A nanobody against the UPF0102 protein ENL23_02985

The chemical problem at this site was that hydrophobic and charged side chains lay mixed together, spread over helices, strands and loops. A binder had to cover the greasy parts without burying a charge or a polar backbone group that it could not pair. The target was the UPF0102 protein ENL23_02985 from unclassified Candidatus Bipolaricaulota, possibly just one domain of it, and the binder was a 119-residue nanobody. All structures and binding effects here were computed, and would need experiments to confirm them.

Target sequence: MNRRERIGKEGERAACEYLHKEGYSLIERNWRCPFGEIDIIARDGDTLAFVEVKRRSRSGYGGAEGALTLHKQRRIVAAARMYLSQVESDLPVRFDLVAIEKGRLSLFKSAFELEDRCTPTL

Starting nanobody: QVQLQESGGGLVQSGGSLRLSCAASRNGSRLLYAGWYRQAPGNQRELVASIDTLDFTNYVDSVKGRFTISRDIAENTVYLQMNSLNPEDTAVYYCKGLVRGSGTLRDYWGKGTQVTVSS

Co-folded model of the target and the binder:
Amino acid sequence: MNRRERIGKEGERAACEYLHKEGYSLIERNWRCPFGEIDIIARDGDTLAFVEVKRRSRSGYGGAEGALTLHKQRRIVAAARMYLSQVESDLPVRFDLVAIEKGRLSLFKSAFELEDRCTPTL
Amino acid sequence: QVQLQESGGGLVQSGGSLRLSCAASRNGSRLLYAGWYRQAPGNQRELVASIDTLDFTNYVDSVKGRFTISRDIAENTVYLQMNSLNPEDTAVYYCKGLVRGSGTLRDYWGKGTQVTVSS
């Protein structure tokens, strides 16, 4: 395991431990499909949460701290739709974000939504 | 068709031990998250212990230090080791699990197994 893979796994492990403390139960990690990847799939009570883990560099003096671009959001949603298409599930879904900045973790529930009404008029 | 099968219940003296098992029966299914719940007469079903895919566990305070939840991925089975049992542990114990099957991701309940602790 090279250094970058080890650091990435350590950050995801920290996010998993953090989510556990927040009451989540972990289902899957690093789920991949042709459209993208979901970092963590977890359960928060009766909700199925698709969780993105985002690490900020020390030079990342960010505006919109949710610096999760619309492009990235669309890729996560596409991956989640693929996951959901492969299983029949009654659980409501939510998209969450765990941000890691200088070792500090923050949880943002419902960081973005699955838009059924994403029309061109916008 | 997925079924959760509990076993290991029974009658035991106070201070004794029991080991409960919960296995997902369908070949090709995977038990991802599981919890043990119990229900005494007149009470609501309550969570006792849970374990997730990374082996993070939760316990209700009344069983901490006495009960241990664990799982065997290869056997698709979750266990509850119950030590230092007392009469207040008497209940029907239910397994609830999130199972990924062929084309499904659903919660299932087992039918329950009786645990009776005599004084």
């Amino acid at each position: 395991m090279n250094r970058r893979e080890r650091i990435g796994k350590e950050g995801e492990r920290a996010a998993c431990e953090y989510l556990h403390k927040e009451g989540y139960s972990l289902i899957e990690r690093n789920w991949r499909c042709p459209f993208g990847e979901i970092d963590i799939i977890a359960r928060d009570g009766d909700t199925l949460a698709f969780v993105e883990v985002k690490r900020r560099s020390r030079s990342g003096y960010g505006g919109a701290e949710g610096a999760l671009t619309l492009h990235k959001q669309r890729r996560i949603v596409a991956a989640a739709r693929m996951y959901l298409s492969q299983v029949e599930s009654d659980l409501p879904v939510r998209f969450d974000l765990v941000a890691i900045e200088k070792g500090r973790l923050s949880l943002f529930k419902s960081a973005f939504e699955l838009e059924d009404r994403c029309t061109p008029t916008l | 068709q997925v079924q959760l099968q509990e076993s290991g219940g029974g009658l035991v003296q106070s201070g004794g031990s029991l080991r409960l098992s919960c296995a997902a029966s369908r070949n090709g299914s995977r038990l991802l998250y599981a919890g043990w719940y119990r229900q005494a007469p007149g009470n609501q079903r309550e969570l006792v212990a849970s374990i997730d895919t990374l082996d993070f566990t939760n316990y209700v305070d009344s069983v901490k230090g006495r009960f241990t939840i664990s799982r065997d991925i290869a056997e698709n089975t979750v266990y509850l080791q119950m030590n230092s049992l007392n009469p207040e542990d008497t209940a029907v114990y239910y397994c609830k699990g999130l199972v990924r099957g062929s084309g499904t991701l659903r919660d299932y309940w087992g039918k329950g197994t009786q645990v009776t602790v005599s004084s």

Residues are numbered sequentially along each chain, not by an antibody scheme. Every substitution was on the binder, and each mutant was made from the running best and compared with it. At first that was the starting nanobody, which could not be placed reliably on the target.

The first mutant was R106K in CDR3, where the arginine had no contacts that could be trusted. Predicted binding was flat against the running best. The lysine kept the positive charge and left the placement just as uncertain, so the starting design stayed.

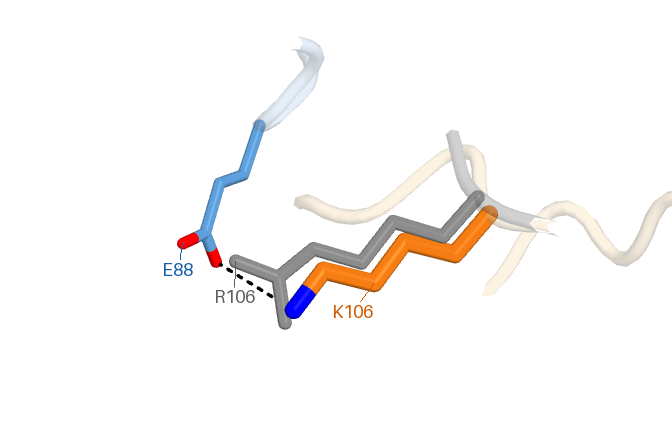
R106K beside target E88, with the old side chain in gray, the new one in orange and target residues in blue. The close-ups each come from a single predicted structure, whose polar contacts are dashed; some don't hold up in repeat predictions, and the text doesn't count them.

R100W+L105I changed two CDR3 residues, neither with an established partner. With both installed, the nanobody was predicted to be an inferior binder. It still had no dependable position, and the cost could not be divided between exchanging a charge for a large ring and moving a side-chain branch.

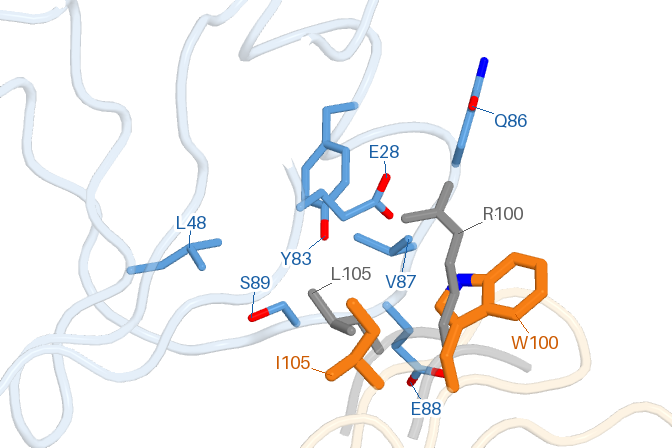
R100W+L105I among target residues including Y83, V87, E88 and S89.

F56V+R106H combined a smaller hydrophobe in CDR2 with a mostly neutral ring in CDR3, at positions whose contacts were also unknown. Against the running best, the pair likely lost on binding. The complex remained unresolved, so neither substitution could be blamed individually.

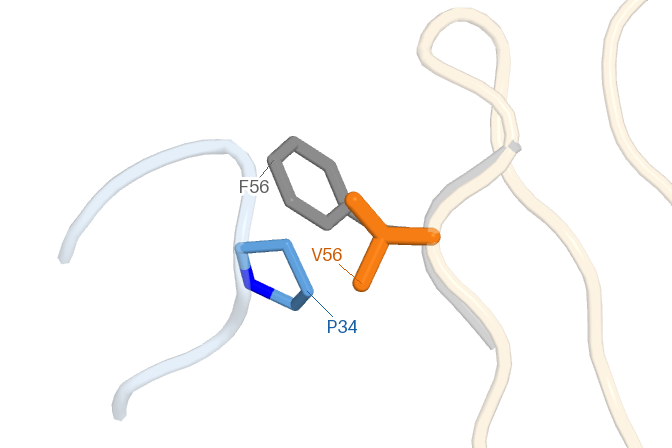
F56V near target P34, with the old binder laid onto the new pose.

F56L altered the same unplaced CDR2 phenylalanine on its own. Binding was expected to weaken. No reliable contacts emerged, though a smaller side chain had now appeared here in two losing mutants, which suggested that the aromatic ring was useful.

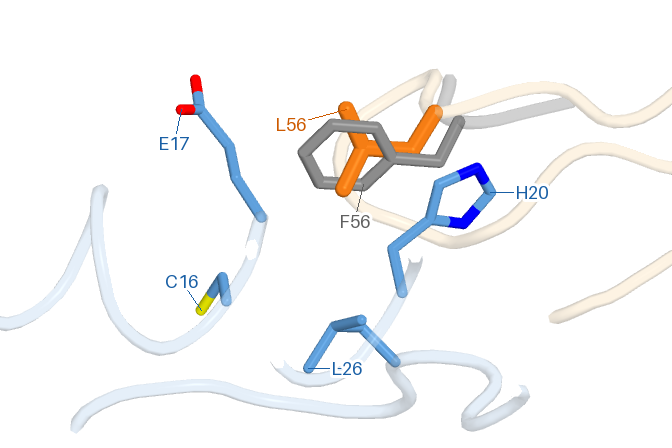
F56L with target C16, E17, H20 and L26.

T104R put a long cationic side chain in CDR3, replacing a threonine with no known partner. Computed binding went down relative to the running best. The added charge did not settle the nanobody on the target, and there were no trustworthy contacts to explain the drop.

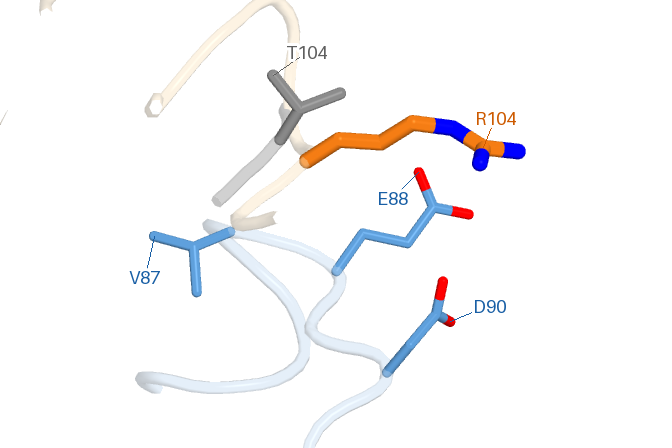
T104R with target V87, E88 and D90.

D107F replaced a CDR3 aspartate, also without assignable contacts, with an aromatic ring. The model made this an inferior binder, again with no clear docking position. Losing the negative charge may have mattered, as may the added bulk. The starting design remained the running best.

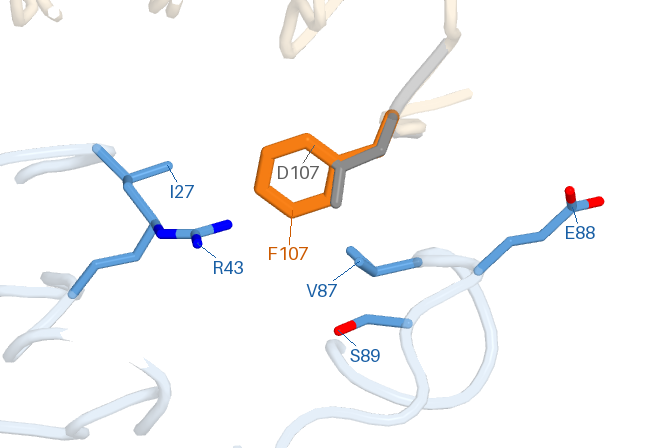
D107F with target I27, R43, V87, E88 and S89, the old binder laid onto the new pose.

L98F+T104R paired the arginine already tried with a larger hydrophobe at another CDR3 position, where the leucine likewise had no defined contacts. This mutant likely won on binding, and it became the running best. The complex now had a well-defined arrangement: binder F98 lay against target I27, R43 and L91, and binder R104 formed a salt bridge with target E88. Since T104R alone had lost, the phenylalanine probably supplied the anchor, its broad ring suiting two aliphatic residues and the hydrocarbon stem of an arginine. L98F was not tested without R104, however.

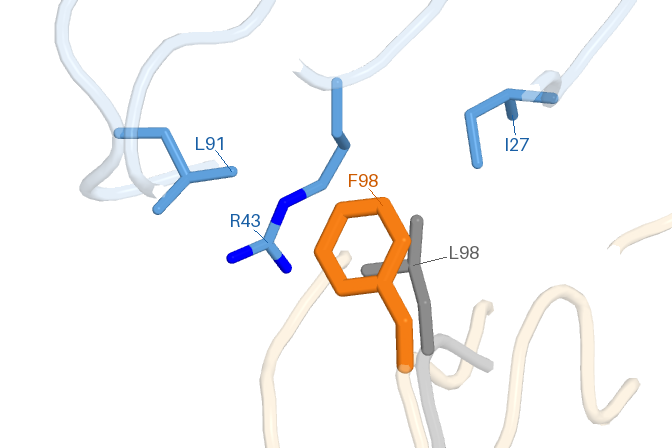
L98F with target I27, R43 and L91.

L31I changed a CDR1 leucine that made no consistent contact with the target. Binding was predicted to strengthen, and the substitution was carried forward. The isoleucine had no lasting contact either, so the interface did not explain the gain. An effect on the shape of CDR1 was one possibility.

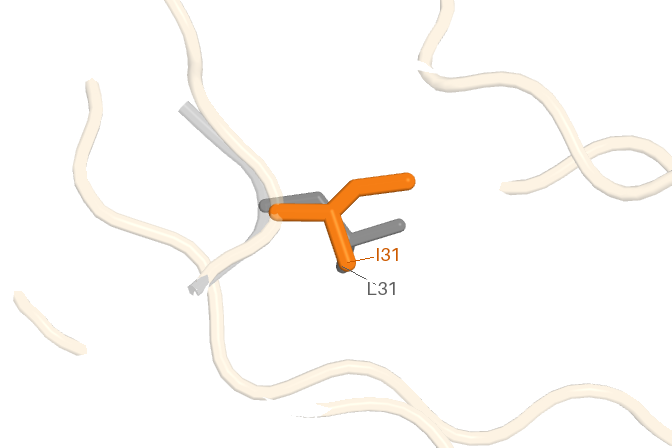
L31I, with no target residue close enough to be drawn.

L32I made the same exchange one position along, where the CDR1 leucine rested on target I27. Predicted binding fell sharply, and the leucine was kept. I32 still touched I27, but the losses lay elsewhere: the backbone hydrogen bond between binder T53 and target L26, the contact of binder R100 with target V87, and the hydrogen bond from binder R106 to the target E88 backbone. Isoleucine branches closer to the main chain than leucine does, and here that may have shifted the neighbouring loops.

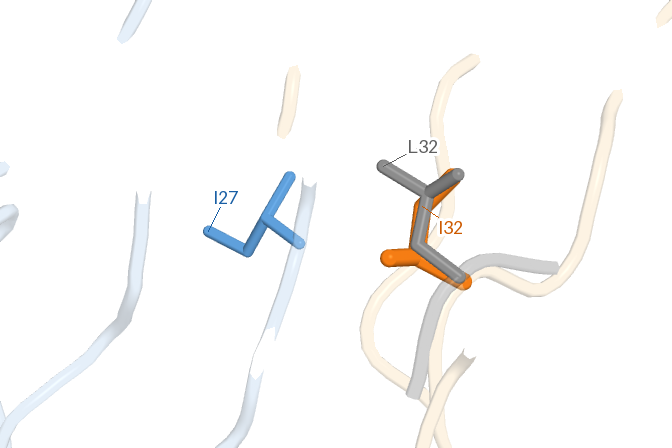
L32I with target I27.

F98L restored the original CDR3 leucine in place of the ring that sat on target I27, R43 and L91. The result was predicted to be a far inferior binder. It no longer had a dependable position on the target, even with R104 and I31 present. This isolated the contribution of F98, which was retained. Hydrophobicity alone was apparently not enough, and the patch seemed to need the ring's reach and flat face.

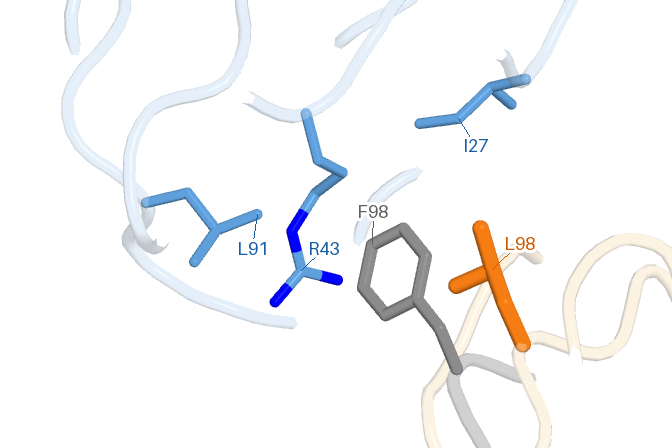
F98L with target I27, R43 and L91.

N58R lengthened a CDR2 residue that only grazed target H20. Against the running best it likely won on binding, and it was adopted. The arginine hydrogen-bonded to the target backbone at H20 and Y24 and to the H20 side chain, while lying along H20 and G23. Backbone carbonyls are often exposed where a helix gives way to a loop, and a long side chain rich in hydrogen-bond donors suits them. That plausibly outweighed the loss of the bond from binder R106 to the target E88 backbone.

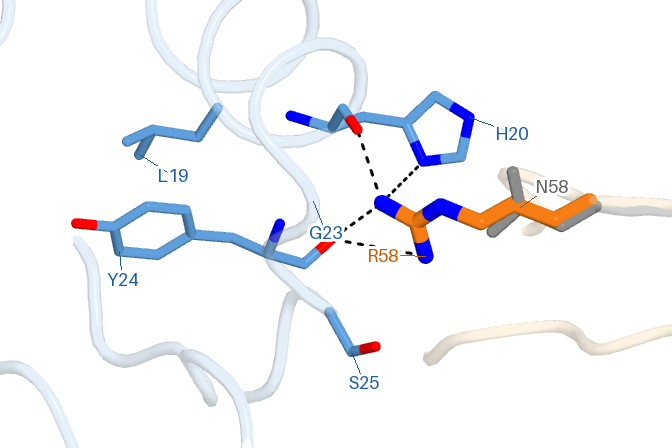
N58R with target L19, H20, G23, Y24 and S25.

Y33I exchanged a CDR1 tyrosine, which leaned on target S25, for a compact hydrophobe. Binding was expected to strengthen, and this mutant became the running best. I33 touched target I27 and R43 as well as S25, joining the patch used by binder F98. Binder R58 gained a hydrogen bond to target S25, binder D107 no longer sat close to the like-charged target D46, and binder L32 left I27. The smaller residue probably let the surfaces seat better.

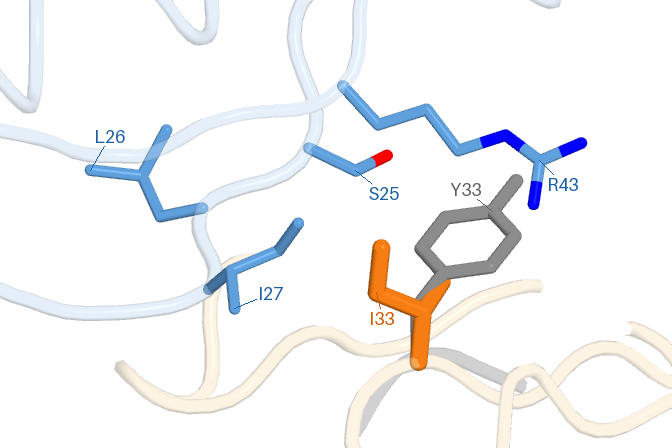
Y33I with target S25, L26, I27 and R43.

L54F enlarged a CDR2 leucine that contacted target C16, L26 and R29. Computed binding was flat, so the leucine stayed. The ring kept L26 and R29 but traded C16 for E28, and binder R58 lost its hydrogen bond to target S25. The extra bulk seemed to redistribute contact without improving it.

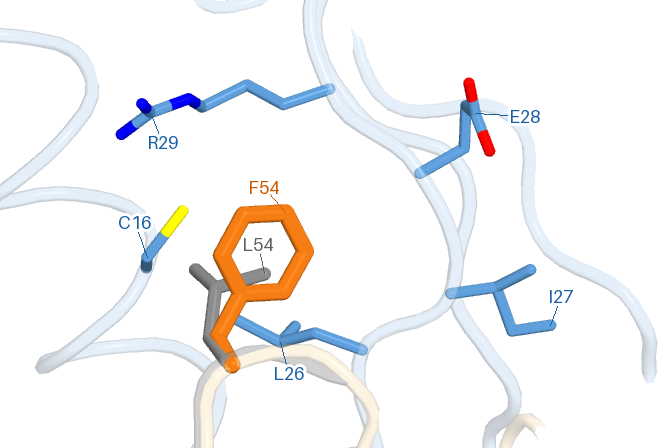
L54F with target C16, L26, I27, E28 and R29.

R104K changed the CDR3 arginine that formed the salt bridge with target E88. The model gave an equivalent binder, and R104 remained. The lysine only brushed target V87 and E88, which suggested that the salt bridge itself contributed little, although a nearby positive charge might still have helped.

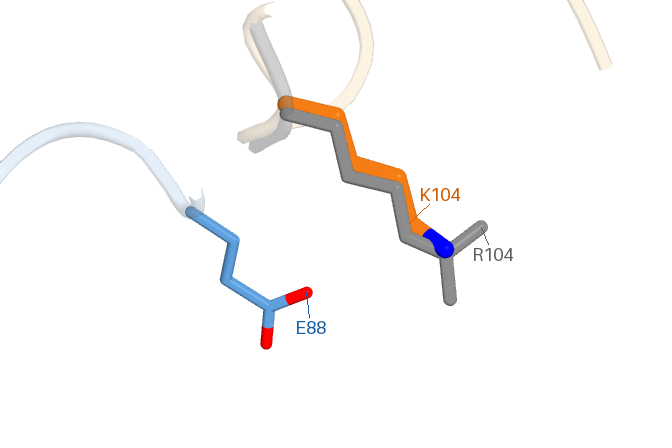
R104K with target E88.

T57S removed a methyl group from a CDR2 residue whose backbone hydrogen-bonded to target H20. It likely tied on binding and was not adopted. Serine kept the bond, as expected for a main-chain interaction, and a new contact between binder R100 and target Y83 brought no evident benefit.

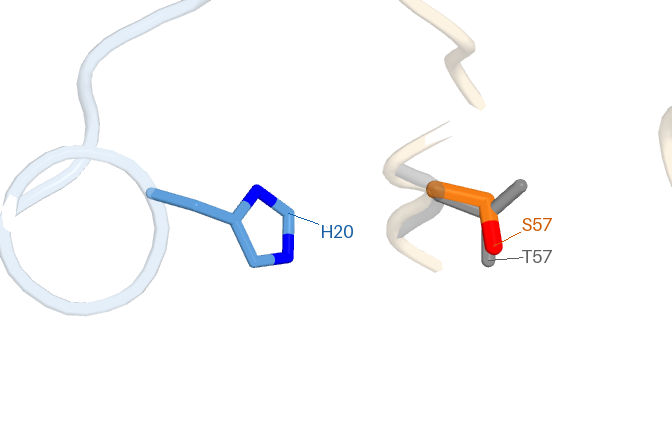
T57S with target H20.

D52F replaced a CDR2 aspartate that fitted against target S25 and L26 and hydrogen-bonded to the L26 backbone. Binding was predicted to weaken greatly. The ring touched target H20 and S25 but could not make that bond. Binder T53 now lay against L26 but lost a hydrogen bond to its backbone, binder L54 left L26, and binder R58 lost its bond to S25. A bulky nonpolar group had probably disturbed the fit of CDR2 along the strand.

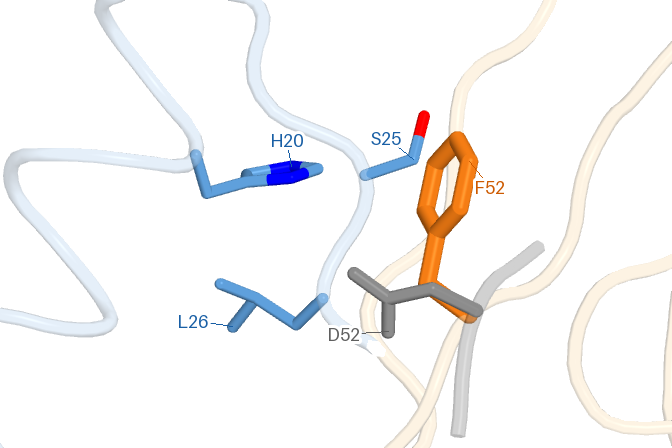
D52F with target H20, S25 and L26.

D52L tried a hydrophobe closer in shape to the same aspartate, again replacing the group bonded to the target L26 backbone. Modelled binding went far down, and the nanobody could no longer be placed reliably. Since leucine failed as well as phenylalanine, the missing hydrogen-bond acceptor was a likelier common cause than size.

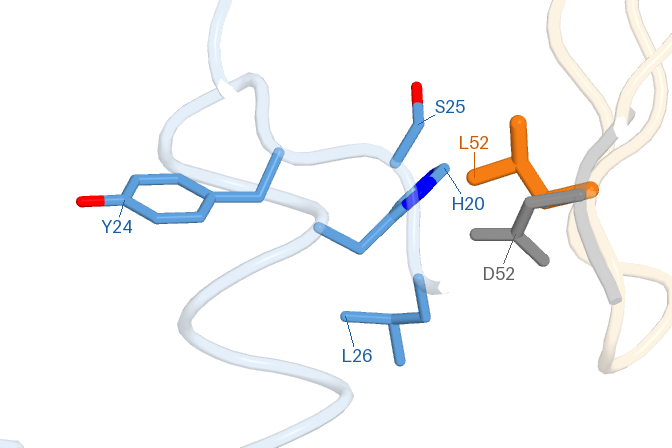
D52L with target H20, Y24, S25 and L26.

D52T+F98D put a short hydroxyl side chain in place of the aspartate at target S25 and L26, and a carboxylate in place of the ring on target I27, R43 and L91. This was predicted to be a far inferior binder, with no settled position on the target. Any attraction between D98 and R43 evidently did not rescue it. Both positions had already proved sensitive, so the loss could not be assigned to either, and whether threonine could serve at 52 stayed open.

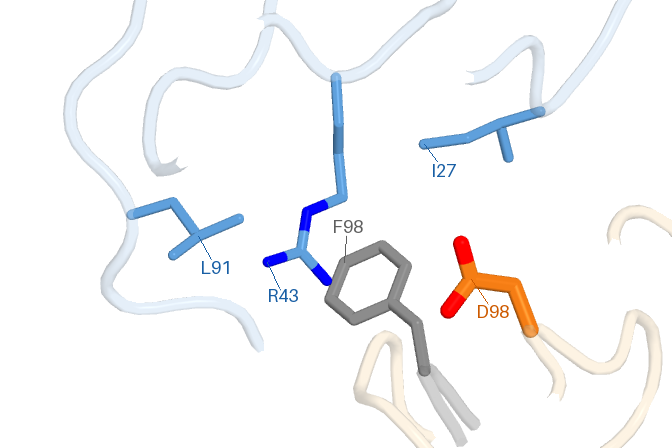
F98D with target I27, R43 and L91.

The best design overall was the starting nanobody with L31I+Y33I+N58R+L98F+T104R. It was predicted to bind far better than the start, and its modelled interface was well defined.

Final nanobody: QVQLQESGGGLVQSGGSLRLSCAASRNGSRILIAGWYRQAPGNQRELVASIDTLDFTRYVDSVKGRFTISRDIAENTVYLQMNSLNPEDTAVYYCKGFVRGSGRLRDYWGKGTQVTVSS

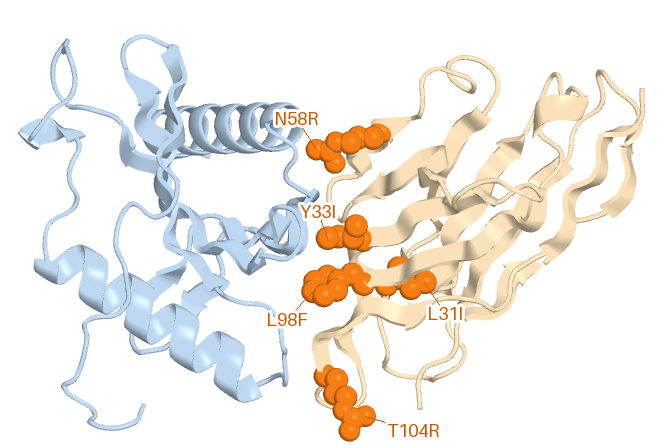
The final complex, with the target in pale blue, the binder in pale orange and the side chains that differ from the start as orange spheres.

The predictions favored a binder anchored at two neighbouring places. On the patch formed by target I27, R43 and L91, they favored an aromatic ring at binder 98, supported by a compact hydrophobe at 33. Along the target strand at S25 and L26, they favored aspartate at binder 52, bonded to the L26 backbone, with T53 pairing main chain to main chain beside it. Arginine at 58 extended this polar contact to target H20 and Y24, while binder L54 and F56 covered target C16 and L26.

Toward the target's V87 to D90 loop, binder G103 and L105 paired with the E88 backbone, and R104 and R106 met E88 and D90. Binder D107 formed a salt bridge with target R43, although binder K96 remained close to that same positive charge. There was some latitude, since lysine at 104, serine at 57 and phenylalanine at 54 each left predicted binding about level. The changes to avoid were hydrophobes at 52, a return to leucine at 98, and isoleucine at 32, even though that same exchange was favored at 31.